The target was a DUF4259 domain-containing protein from bacteria.

Target sequence: MGAWGHGIFDDDTAYDYVDEIDNSDNPKEIFKNAFETAMNAEYLEYDDCHAVTVSASYIDSILNGTKPRVDAEDENFFQFVEKNKHLDVTDLKPNAVKALKVVISDNSELNELWTDNEELYPKWKGDIEELIERLK

Starting binder sequence: NEYDPNDPASRARVERYALMNWMTSLRYRPLRERIARGEASPEVLAALAEAKAVLKSLWRALSKSERRVVFPRVIEMN

Modelled complex:
């Protein structure tokens, strides 16, 4: 319910994006557009930050088998990944990395919201940095 | 779009989001495992979906500075 932790899927806005991806006929294009928006934005808005982190999490799960912690009531992420294990998203890795770096930069609304939380900011940022390393 | 504690509309947006978030969390936190197992009634699931839709709408109505005010409160409640 709302933002309840530092994880990528600890925010209701992330699940809006999960729903959009689940209903798409071309999810790879959704991933591409999320990263291009981040790379071209002068300031990355809250919703667009979650588009990046969620899209990158899908790619990480498809390519590396990573299983992020999601809300107990929402199985759509794992069902999508299982259904689309054959989806070739390797070519999206460089732009995913670039976009994730924007999310943790000073040009990001999500980063701005977290920087005031001394305890959780390093955990939030660290999770995204680990995601960056897995996608390099 | 600065948060203005002297503007009733600005206060109302922040307080309404915080209250709705807290009430939704209190109602559904004890039921999470049952919902995950598919043991929640259709009425409970529909009510939760409606509450989440209201929270999304209220969040979108907040300015950037209003979000900065409410965001730490939401984190503390969960």
């Amino acid at each position: 319910m709302g933002a309840w932790g530092h994880g990528i899927f600890d925010d209701d806005t992330a699940y809006d994006y999960v729903d959009e991806i689940d209903n798409s006929d071309n999810p790879k294009e959704i991933f591409k557009n999320a990263f291009e928006t981040a790379m071209n934005a002068e300031y990355l808005e809250y919703d667009d930050c979650h588009a990046v982190t969620v899209s990158a999490s899908y790619i990480d799960s498809i390519l590396n088998g990573t299983k992020p912690r999601v809300d107990a009531e929402d199985e759509n992420f794992f069902q999508f990944v299982e259904k689309n294990k054959h989806l070739d998203v390797t070519d999206l890795k460089p732009n995913a990395v670039k976009a994730l770096k924007v999310v943790i930069s000073d040009n990001s609304e999500l980063n701005e919201l977290w920087t005031d939380n001394e305890e959780l900011y390093p955990k939030w940022k660290g999770d995204i940095e680990e995601l960056i390393e897995r996608l390099k | 779009n600065e948060y203005d504690p002297n503007d009733p509309a600005s206060r109302a947006r922040v307080e309404r989001y915080a209250l709705m978030n807290w009430m939704t969390s209190l109602r559904y936190r004890p039921l999470r495992e049952r919902i995950a197992r598919g043991e929640a009634s259709p009425e409970v699931l529909a009510a939760l979906a409606e509450a989440k839709a209201v929270l999304k709408s209220l969040w979108r109505a907040l300015s950037k500075s209003e979000r900065r005010v409410v965001f730490p409160r939401v984190i503390e409640m969960n």

All structures and binding outcomes described here were predicted by computation, and none was measured.

## Mutant 1

Mutating binder leucine 48 to proline and lysine 52 to glutamate sharply decreased predicted affinity relative to the starting design. Lys52 had rested against target Met1, while Leu48 had no consistent partner. The mutant could not be placed reliably on the target. Proline may have disrupted helix 2, and glutamate may have been repelled by the acidic target surface, but their effects were not separated.

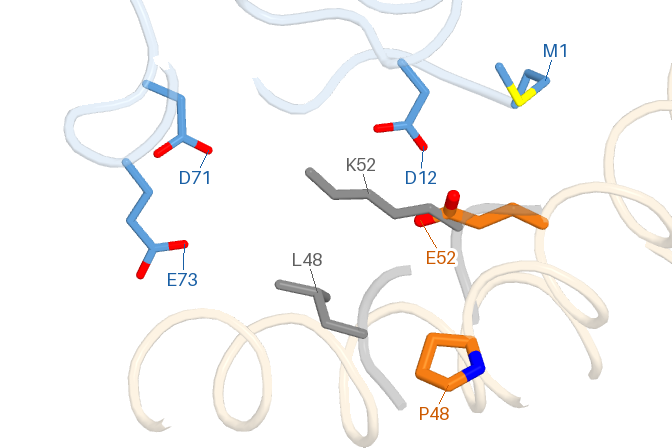
Leucine 48 to proline and lysine 52 to glutamate, with target Met1, Asp12, Asp71 and Glu73; old side chains are gray, new ones orange and target residues blue. The close-ups each come from a single predicted structure, whose polar contacts are dashed; some don't hold up in repeat predictions, and the text doesn't count them.

## Mutant 2

Lysine 52 to arginine with lysine 64 to alanine left predicted affinity about the same. Position 52 exchanged its contact with target Met1 for salt bridges to Asp12 and Glu73. Position 64 lost its packing against target Tyr43 and only grazed Glu109. Gain and loss may have cancelled, and the starting sequence remained the working design.

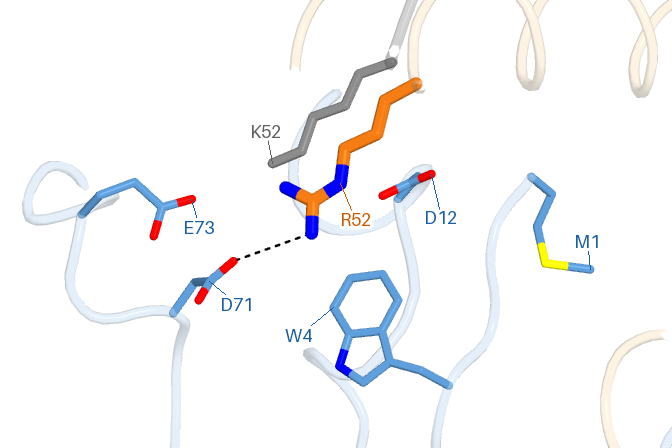
Lysine 52 to arginine, with target Met1, Asp12 and Glu73.

## Mutant 3

The mutant carrying lysine 52 to proline and phenylalanine 71 to tyrosine came out behind in the prediction. Lys52 had touched target Met1, and Phe71 had nestled among target Ala3, Leu113 and Trp114. No dependable binding arrangement emerged for the mutant. A proline within helix 2 or a hydroxyl in a hydrophobic site could each have been responsible.

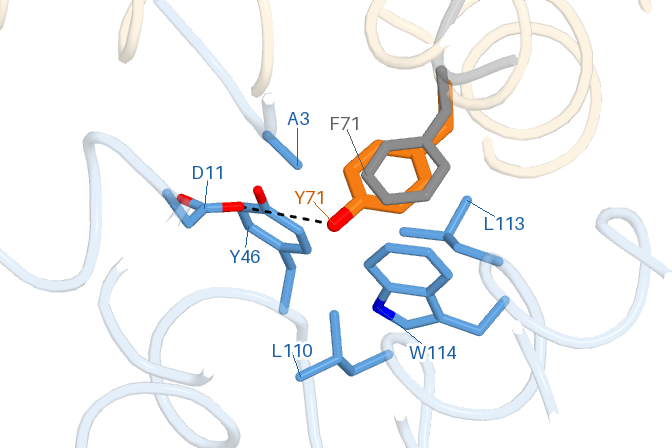
Phenylalanine 71 to tyrosine, with target Ala3, Leu113 and Trp114.

## Mutant 4

With glutamate 33 to arginine and proline 72 to leucine, predicted affinity increased. Neither original residue had engaged the target consistently. The binder shifted, and Arg33 in helix 1 formed a salt bridge to target Glu75 and a backbone hydrogen bond with Glu73. Leu72 lay against target Asp116 and Asn117, and replacing proline may also have steadied helix 3. Neither mutation could be credited alone, and both entered the working design.

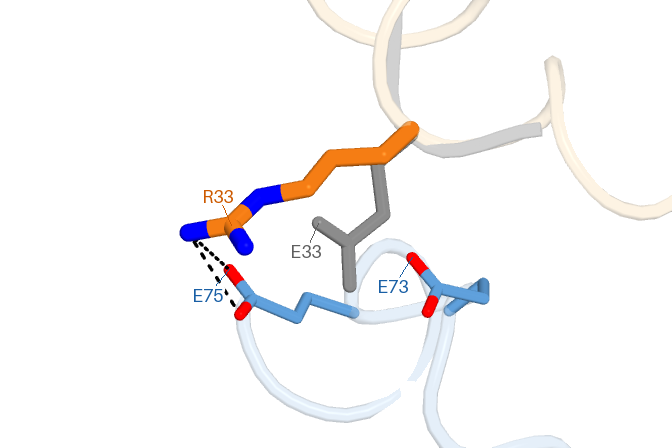
Glutamate 33 to arginine, with target Glu73 and Glu75 and the old binder superimposed on the new pose.

## Mutant 5

Arginine 32 to tyrosine and lysine 56 to arginine made the design much less likely to bind, by the model. Arg32 had leaned on target Tyr15 and paired with Asp74, whereas tyrosine merely brushed Ala72. Arg56 kept the lysine's salt bridge to target Asp47 and added Asp16. Losing the Arg32 interactions was the likelier cause, although binder Ile75 also lost contact with target Ala3.

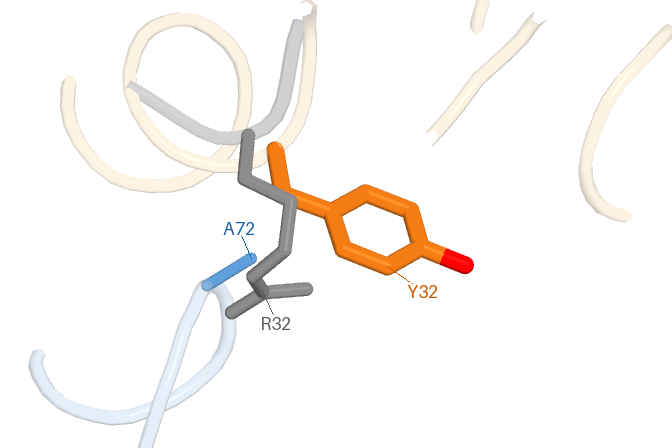
Arginine 32 to tyrosine, with target Ala72 and the old binder superimposed on the new pose.

## Mutant 6

Leucine 55 to glutamine came out level with the working design in the prediction and was not retained. Both side chains made only glancing contact with target Met1, so the new amide apparently found no partner. A salt bridge appeared between binder Arg67 and target Glu45 without evident benefit.

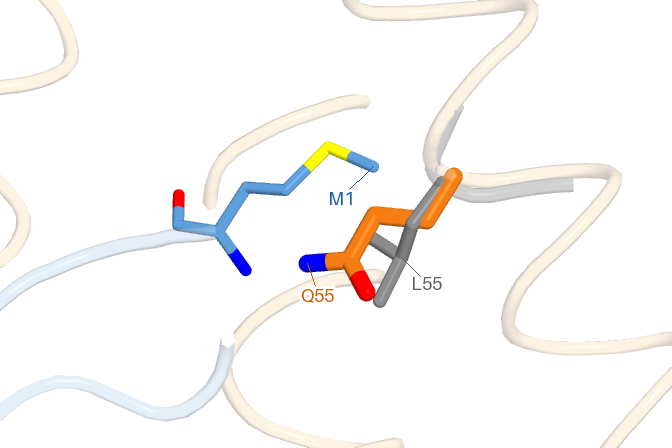
Leucine 55 to glutamine, with target Met1.

## Mutant 7

After mutation of lysine 56 to arginine and isoleucine 75 to glutamine, predicted affinity was essentially unchanged. Position 56 traded a salt bridge with target Asp47 for packing against Met1. Gln75 lost the isoleucine's contact with target Ala3 but stayed against Trp114 and hydrogen-bonded to Asn117, perhaps in compensation. Tolerance of Arg56 here pointed further toward position 32 as the problem in mutant 5.

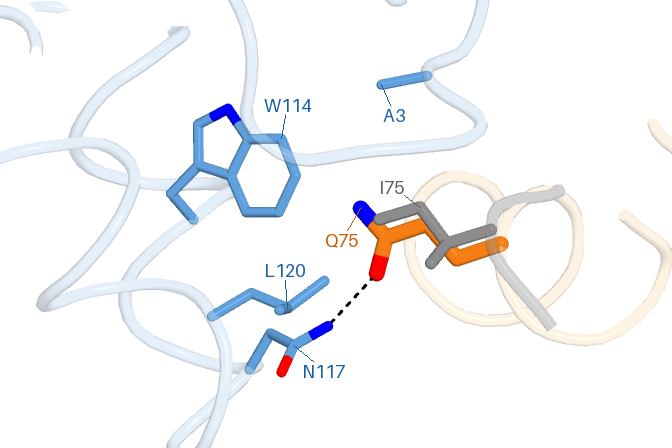
Isoleucine 75 to glutamine, with target Ala3, Trp114 and Asn117.

## Mutant 8

Serine 25 to glutamine with asparagine 78 to valine was about as likely to bind as the working design, by the model. Gln25 preserved the serine's hydrogen bond to target Asp12, and Val78, at the binder's C terminus, still rested on target Trp4. Each replacement appeared to fill its predecessor's role.

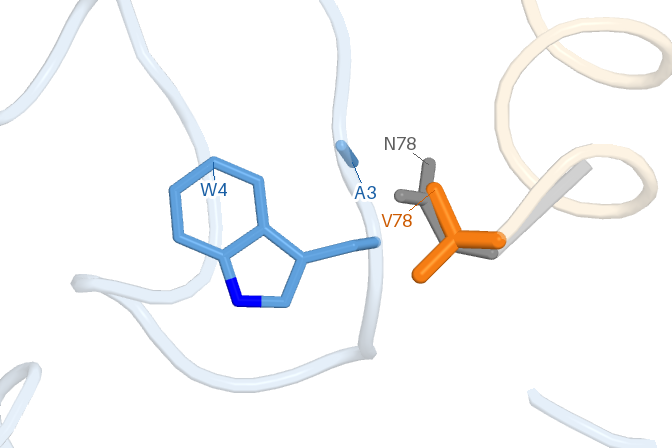
Asparagine 78 to valine, with target Ala3 and Trp4.

## Mutant 9

Changing arginine 68 to histidine and leucine 72 to isoleucine had little effect on predicted affinity. His68 replaced the salt bridges to target Glu112 and Asp116 with hydrogen bonds and remained against Leu113, suggesting that a full positive charge was dispensable. Ile72 still met target Asp116 but no longer Asn117.

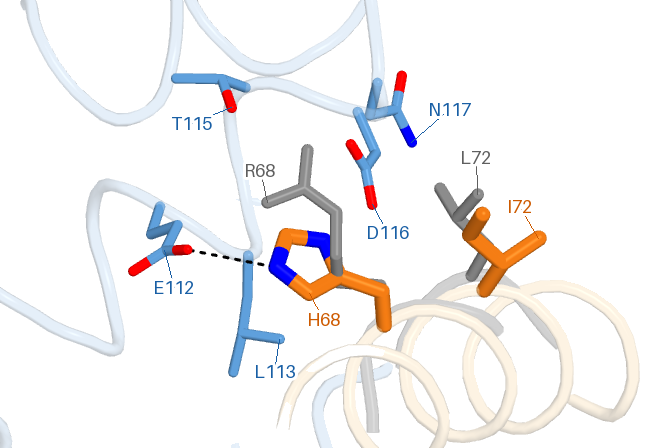
Arginine 68 to histidine and leucine 72 to isoleucine, with target Glu112, Leu113, Asp116 and Asn117.

## Mutant 10

Asparagine 21 to leucine came out far ahead in the prediction and joined the working design. Asn21 in helix 1 had hydrogen-bonded to the backbone of target Met1, which leucine scarcely reached, and binder Tyr17 lost a similar bond. The leucine's own contacts therefore did not explain the gain. Elsewhere, binder Tyr28 and Leu55 settled against target Asp12, and binder Arg33 paired with target Asp71. Releasing the target's N terminus, or leucine's greater helix propensity, may have allowed a better overall fit.

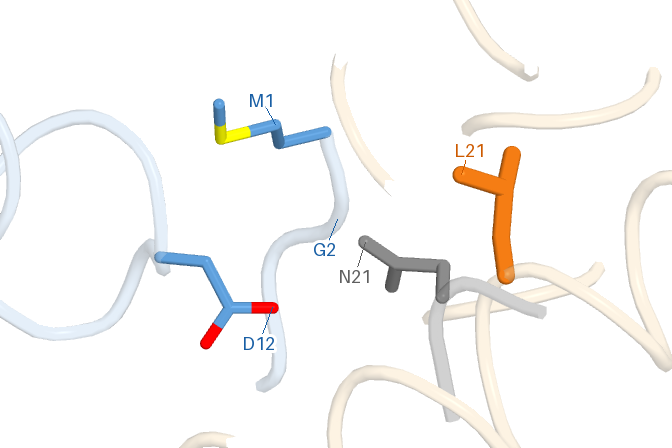
Asparagine 21 to leucine, with target Met1, Gly2 and Asp12.

## Mutant 11

Alanine 49 to glutamate together with leucine 55 to glutamine increased predicted affinity, and both were carried forward. Position 49 had no lasting target contact before or after. Leu55 had lain against target Met1 and Asp12, whereas Gln55 hydrogen-bonded to Asp12, a natural partner for an amide. Binder Tyr28 gained a hydrogen bond to the backbone of target Asp12 and contact with Asp16, and binder Phe71 reached target Met1. Unlike in mutant 6, the glutamine now had a polar partner, which may explain the difference, although a contribution from Glu49 could not be excluded.

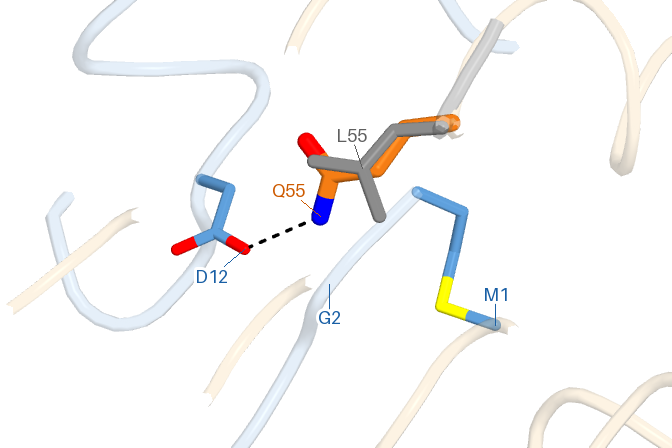
Leucine 55 to glutamine, with target Met1, Gly2 and Asp12.

## Mutant 12

Alanine 36 to valine and leucine 72 to valine produced no appreciable change in the prediction. Ala36 had skimmed target Glu73, and the larger valine reached Asn76. The shorter Val72 kept contact with target Asp116 but not Asn117, and binder Lys52 lost its salt bridge to target Asp19. These changes were apparently minor or offsetting.

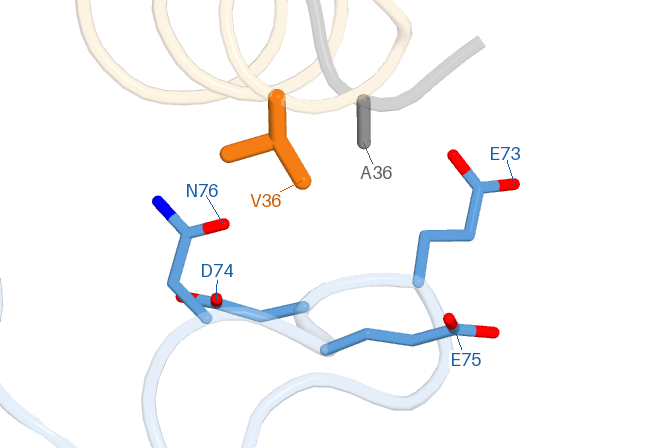
Alanine 36 to valine, with target Glu73 and Asn76.

## Mutant 13

With lysine 52 to arginine and lysine 64 to arginine, predicted affinity held steady. Arg52 retained the salt bridge to target Asp19 and also paired with Asp16. Lys64 had hardly reached target Tyr43, while Arg64 hydrogen-bonded to it and paired with Glu112. Binder Arg68 lost its own bridge to Glu112, so part of the apparent gain was an exchange of partners.

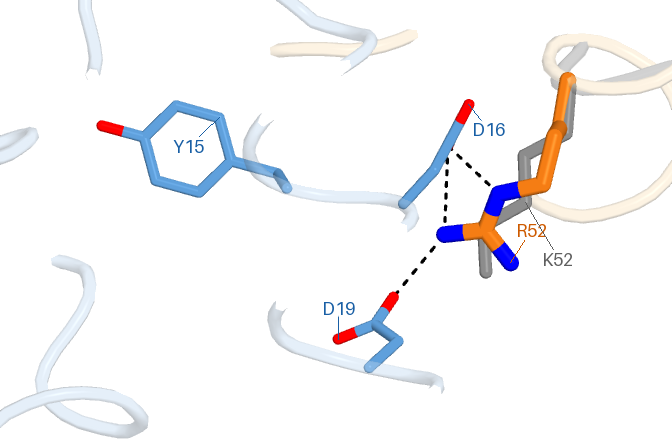
Lysine 52 to arginine, with target Tyr15, Asp16 and Asp19.

## Mutant 14

Lysine 56 to serine left the design about equally likely to bind, by the model. In the working design, Lys56 made only marginal contact with target Asp16, and serine had no regular partner. Shortening this helix 2 side chain seemingly removed little of value.

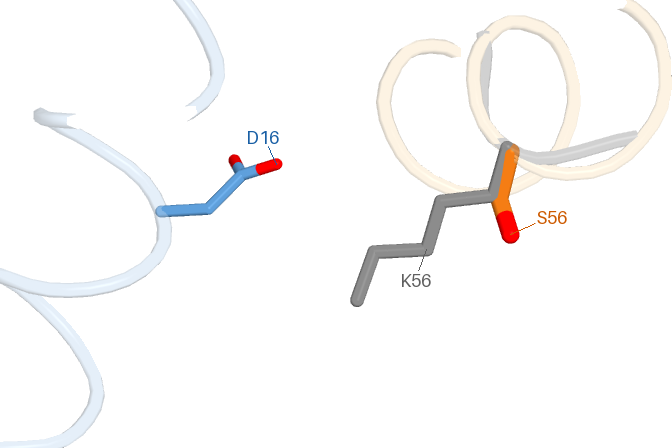
Lysine 56 to serine, with target Asp16.

## Mutant 15

Arginine 33 to histidine with arginine 68 to glutamate roughly tied with the working design in the prediction. His33 replaced the salt bridge to target Asp71 with a hydrogen bond and stayed against Glu73. Glu68 kept contact with target Leu113 but put a negative charge beside Glu112 and Asp116, the arginine's former partners. The contacts did not explain why this was tolerated, though solvent may have screened the charges.

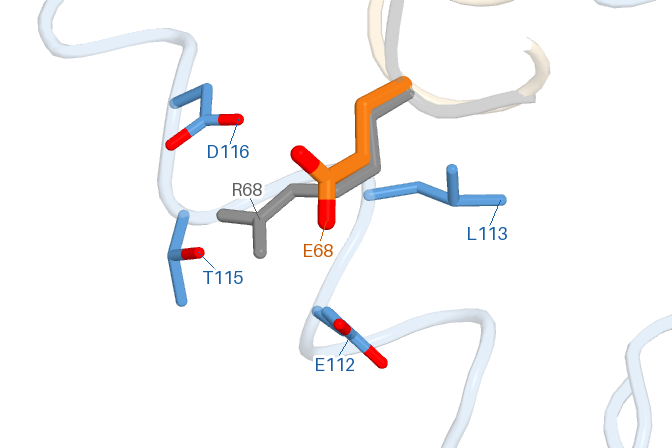
Arginine 68 to glutamate, with target Glu112, Leu113 and Asp116.

## Mutant 16

On its own, lysine 64 to arginine did not noticeably alter predicted affinity. As in mutant 13, a faint contact with target Tyr43 became packing and a hydrogen bond, and Arg64 took over the salt bridge to target Glu112 from binder Arg68. This redistribution along helix 3 appeared to offer no net advantage.

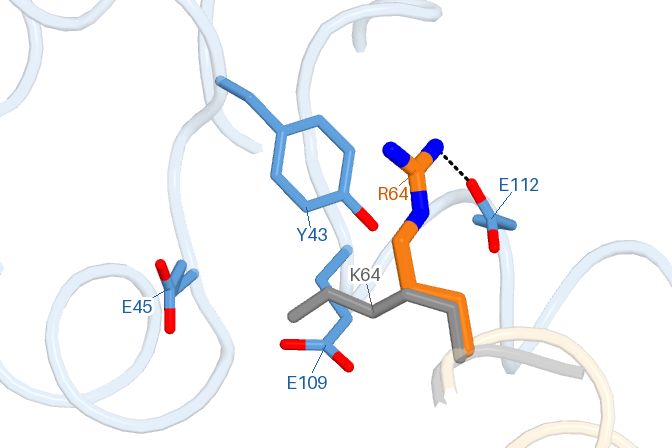
Lysine 64 to arginine, with target Tyr43 and Glu112.

## Mutant 17

Arginine 67 to histidine and asparagine 78 to serine put the mutant far behind in the prediction. Arg67 had bridged target Glu45 and Glu109, and the shorter, largely neutral histidine engaged neither. Ser78 remained on target Trp4 but lost the asparagine's hydrogen bond to the Ala3 backbone. Binder Tyr28 also lost its contact with target Tyr15 and its bonds to the backbone of Asp12 and Asp16. Removal of Arg67 was a plausible main cause, but neither mutation was tested alone.

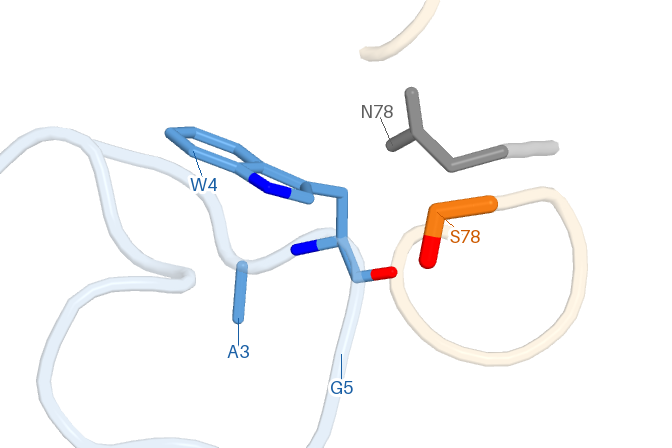
Asparagine 78 to serine, with target Ala3, Trp4 and Gly5.

## Mutant 18

Phenylalanine 71 to glutamate decreased predicted affinity. The aromatic ring had occupied a hydrophobic site formed by target Met1, Ala3, Tyr46, Leu113 and Trp114. Glutamate gave up that packing and brought a like charge near target Asp11, and both effects probably contributed. Binder Tyr28 and Val74 also parted from target Asp16 and Met1, respectively.

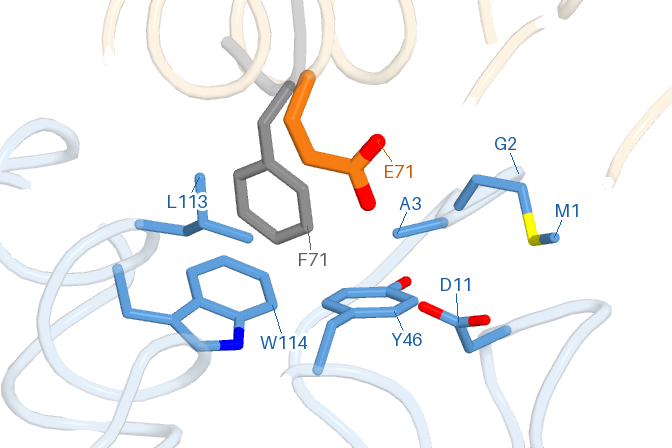
Phenylalanine 71 to glutamate, with target Met1, Ala3, Asp11, Tyr46, Leu113 and Trp114.

## Mutant 19

Reverting arginine 33 to glutamate left predicted affinity much as it was. Glu33 still lay against target Glu73 but faced Asp71 with a like charge in place of a salt bridge, and binder Arg37 lost its bridge to target Glu73. The contacts did not account for this tolerance. The result hinted that Leu72 mattered more in mutant 4, although the design had changed since then.

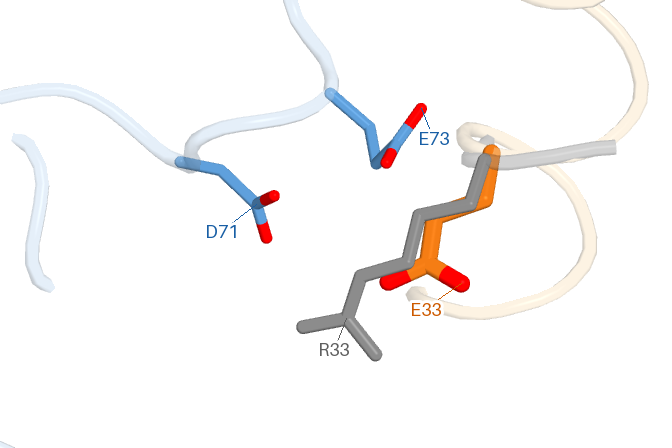
Arginine 33 to glutamate, with target Asp71 and Glu73.

## Final design and target preferences

The best design was mutant 11, which came out far ahead of the start in the prediction and had a confidently modelled interface. It carried asparagine 21 to leucine, glutamate 33 to arginine, alanine 49 to glutamate, leucine 55 to glutamine and proline 72 to leucine.

Final binder sequence: NEYDPNDPASRARVERYALMLWMTSLRYRPLRRRIARGEASPEVLAALEEAKAVQKSLWRALSKSERRVVFLRVIEMN

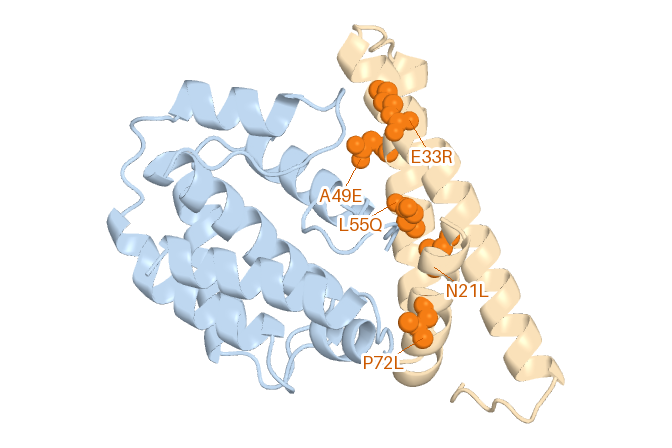
The final complex, with the target pale blue, the binder pale orange and side chains that differ from the start as orange spheres.

The predictions favored a hydrophobic center flanked by polar and basic side chains. Binder Phe71, supported by Trp59, Val74 and Ile75, covered target Met1, Ala3, Tyr46, Leu113 and Trp114. Around target Asp12 and Asp16, the favored arrangement used hydrogen-bond donors at binder positions 25, 28 and 55. Leucine was strongly preferred to asparagine at position 21, apparently indirectly, and leucine, isoleucine and valine all served at position 72.

Among the binder's charged residues, the predictions most supported keeping Arg32, facing target Asp19 and Asp74, and Arg67, facing target Glu45 and Glu109. Both inferences came from double mutants, so binder Asn78, against target Ala3 and Trp4, was also worth preserving. Binder positions 33, 56, 64 and 68 were permissive, and extra salt bridges did not reliably increase predicted affinity. Position 52 accepted lysine or arginine. The predictions disfavored an acidic residue at position 71 and, less certainly, proline within helix 2 or loss of the long basic side chains at positions 32 and 67.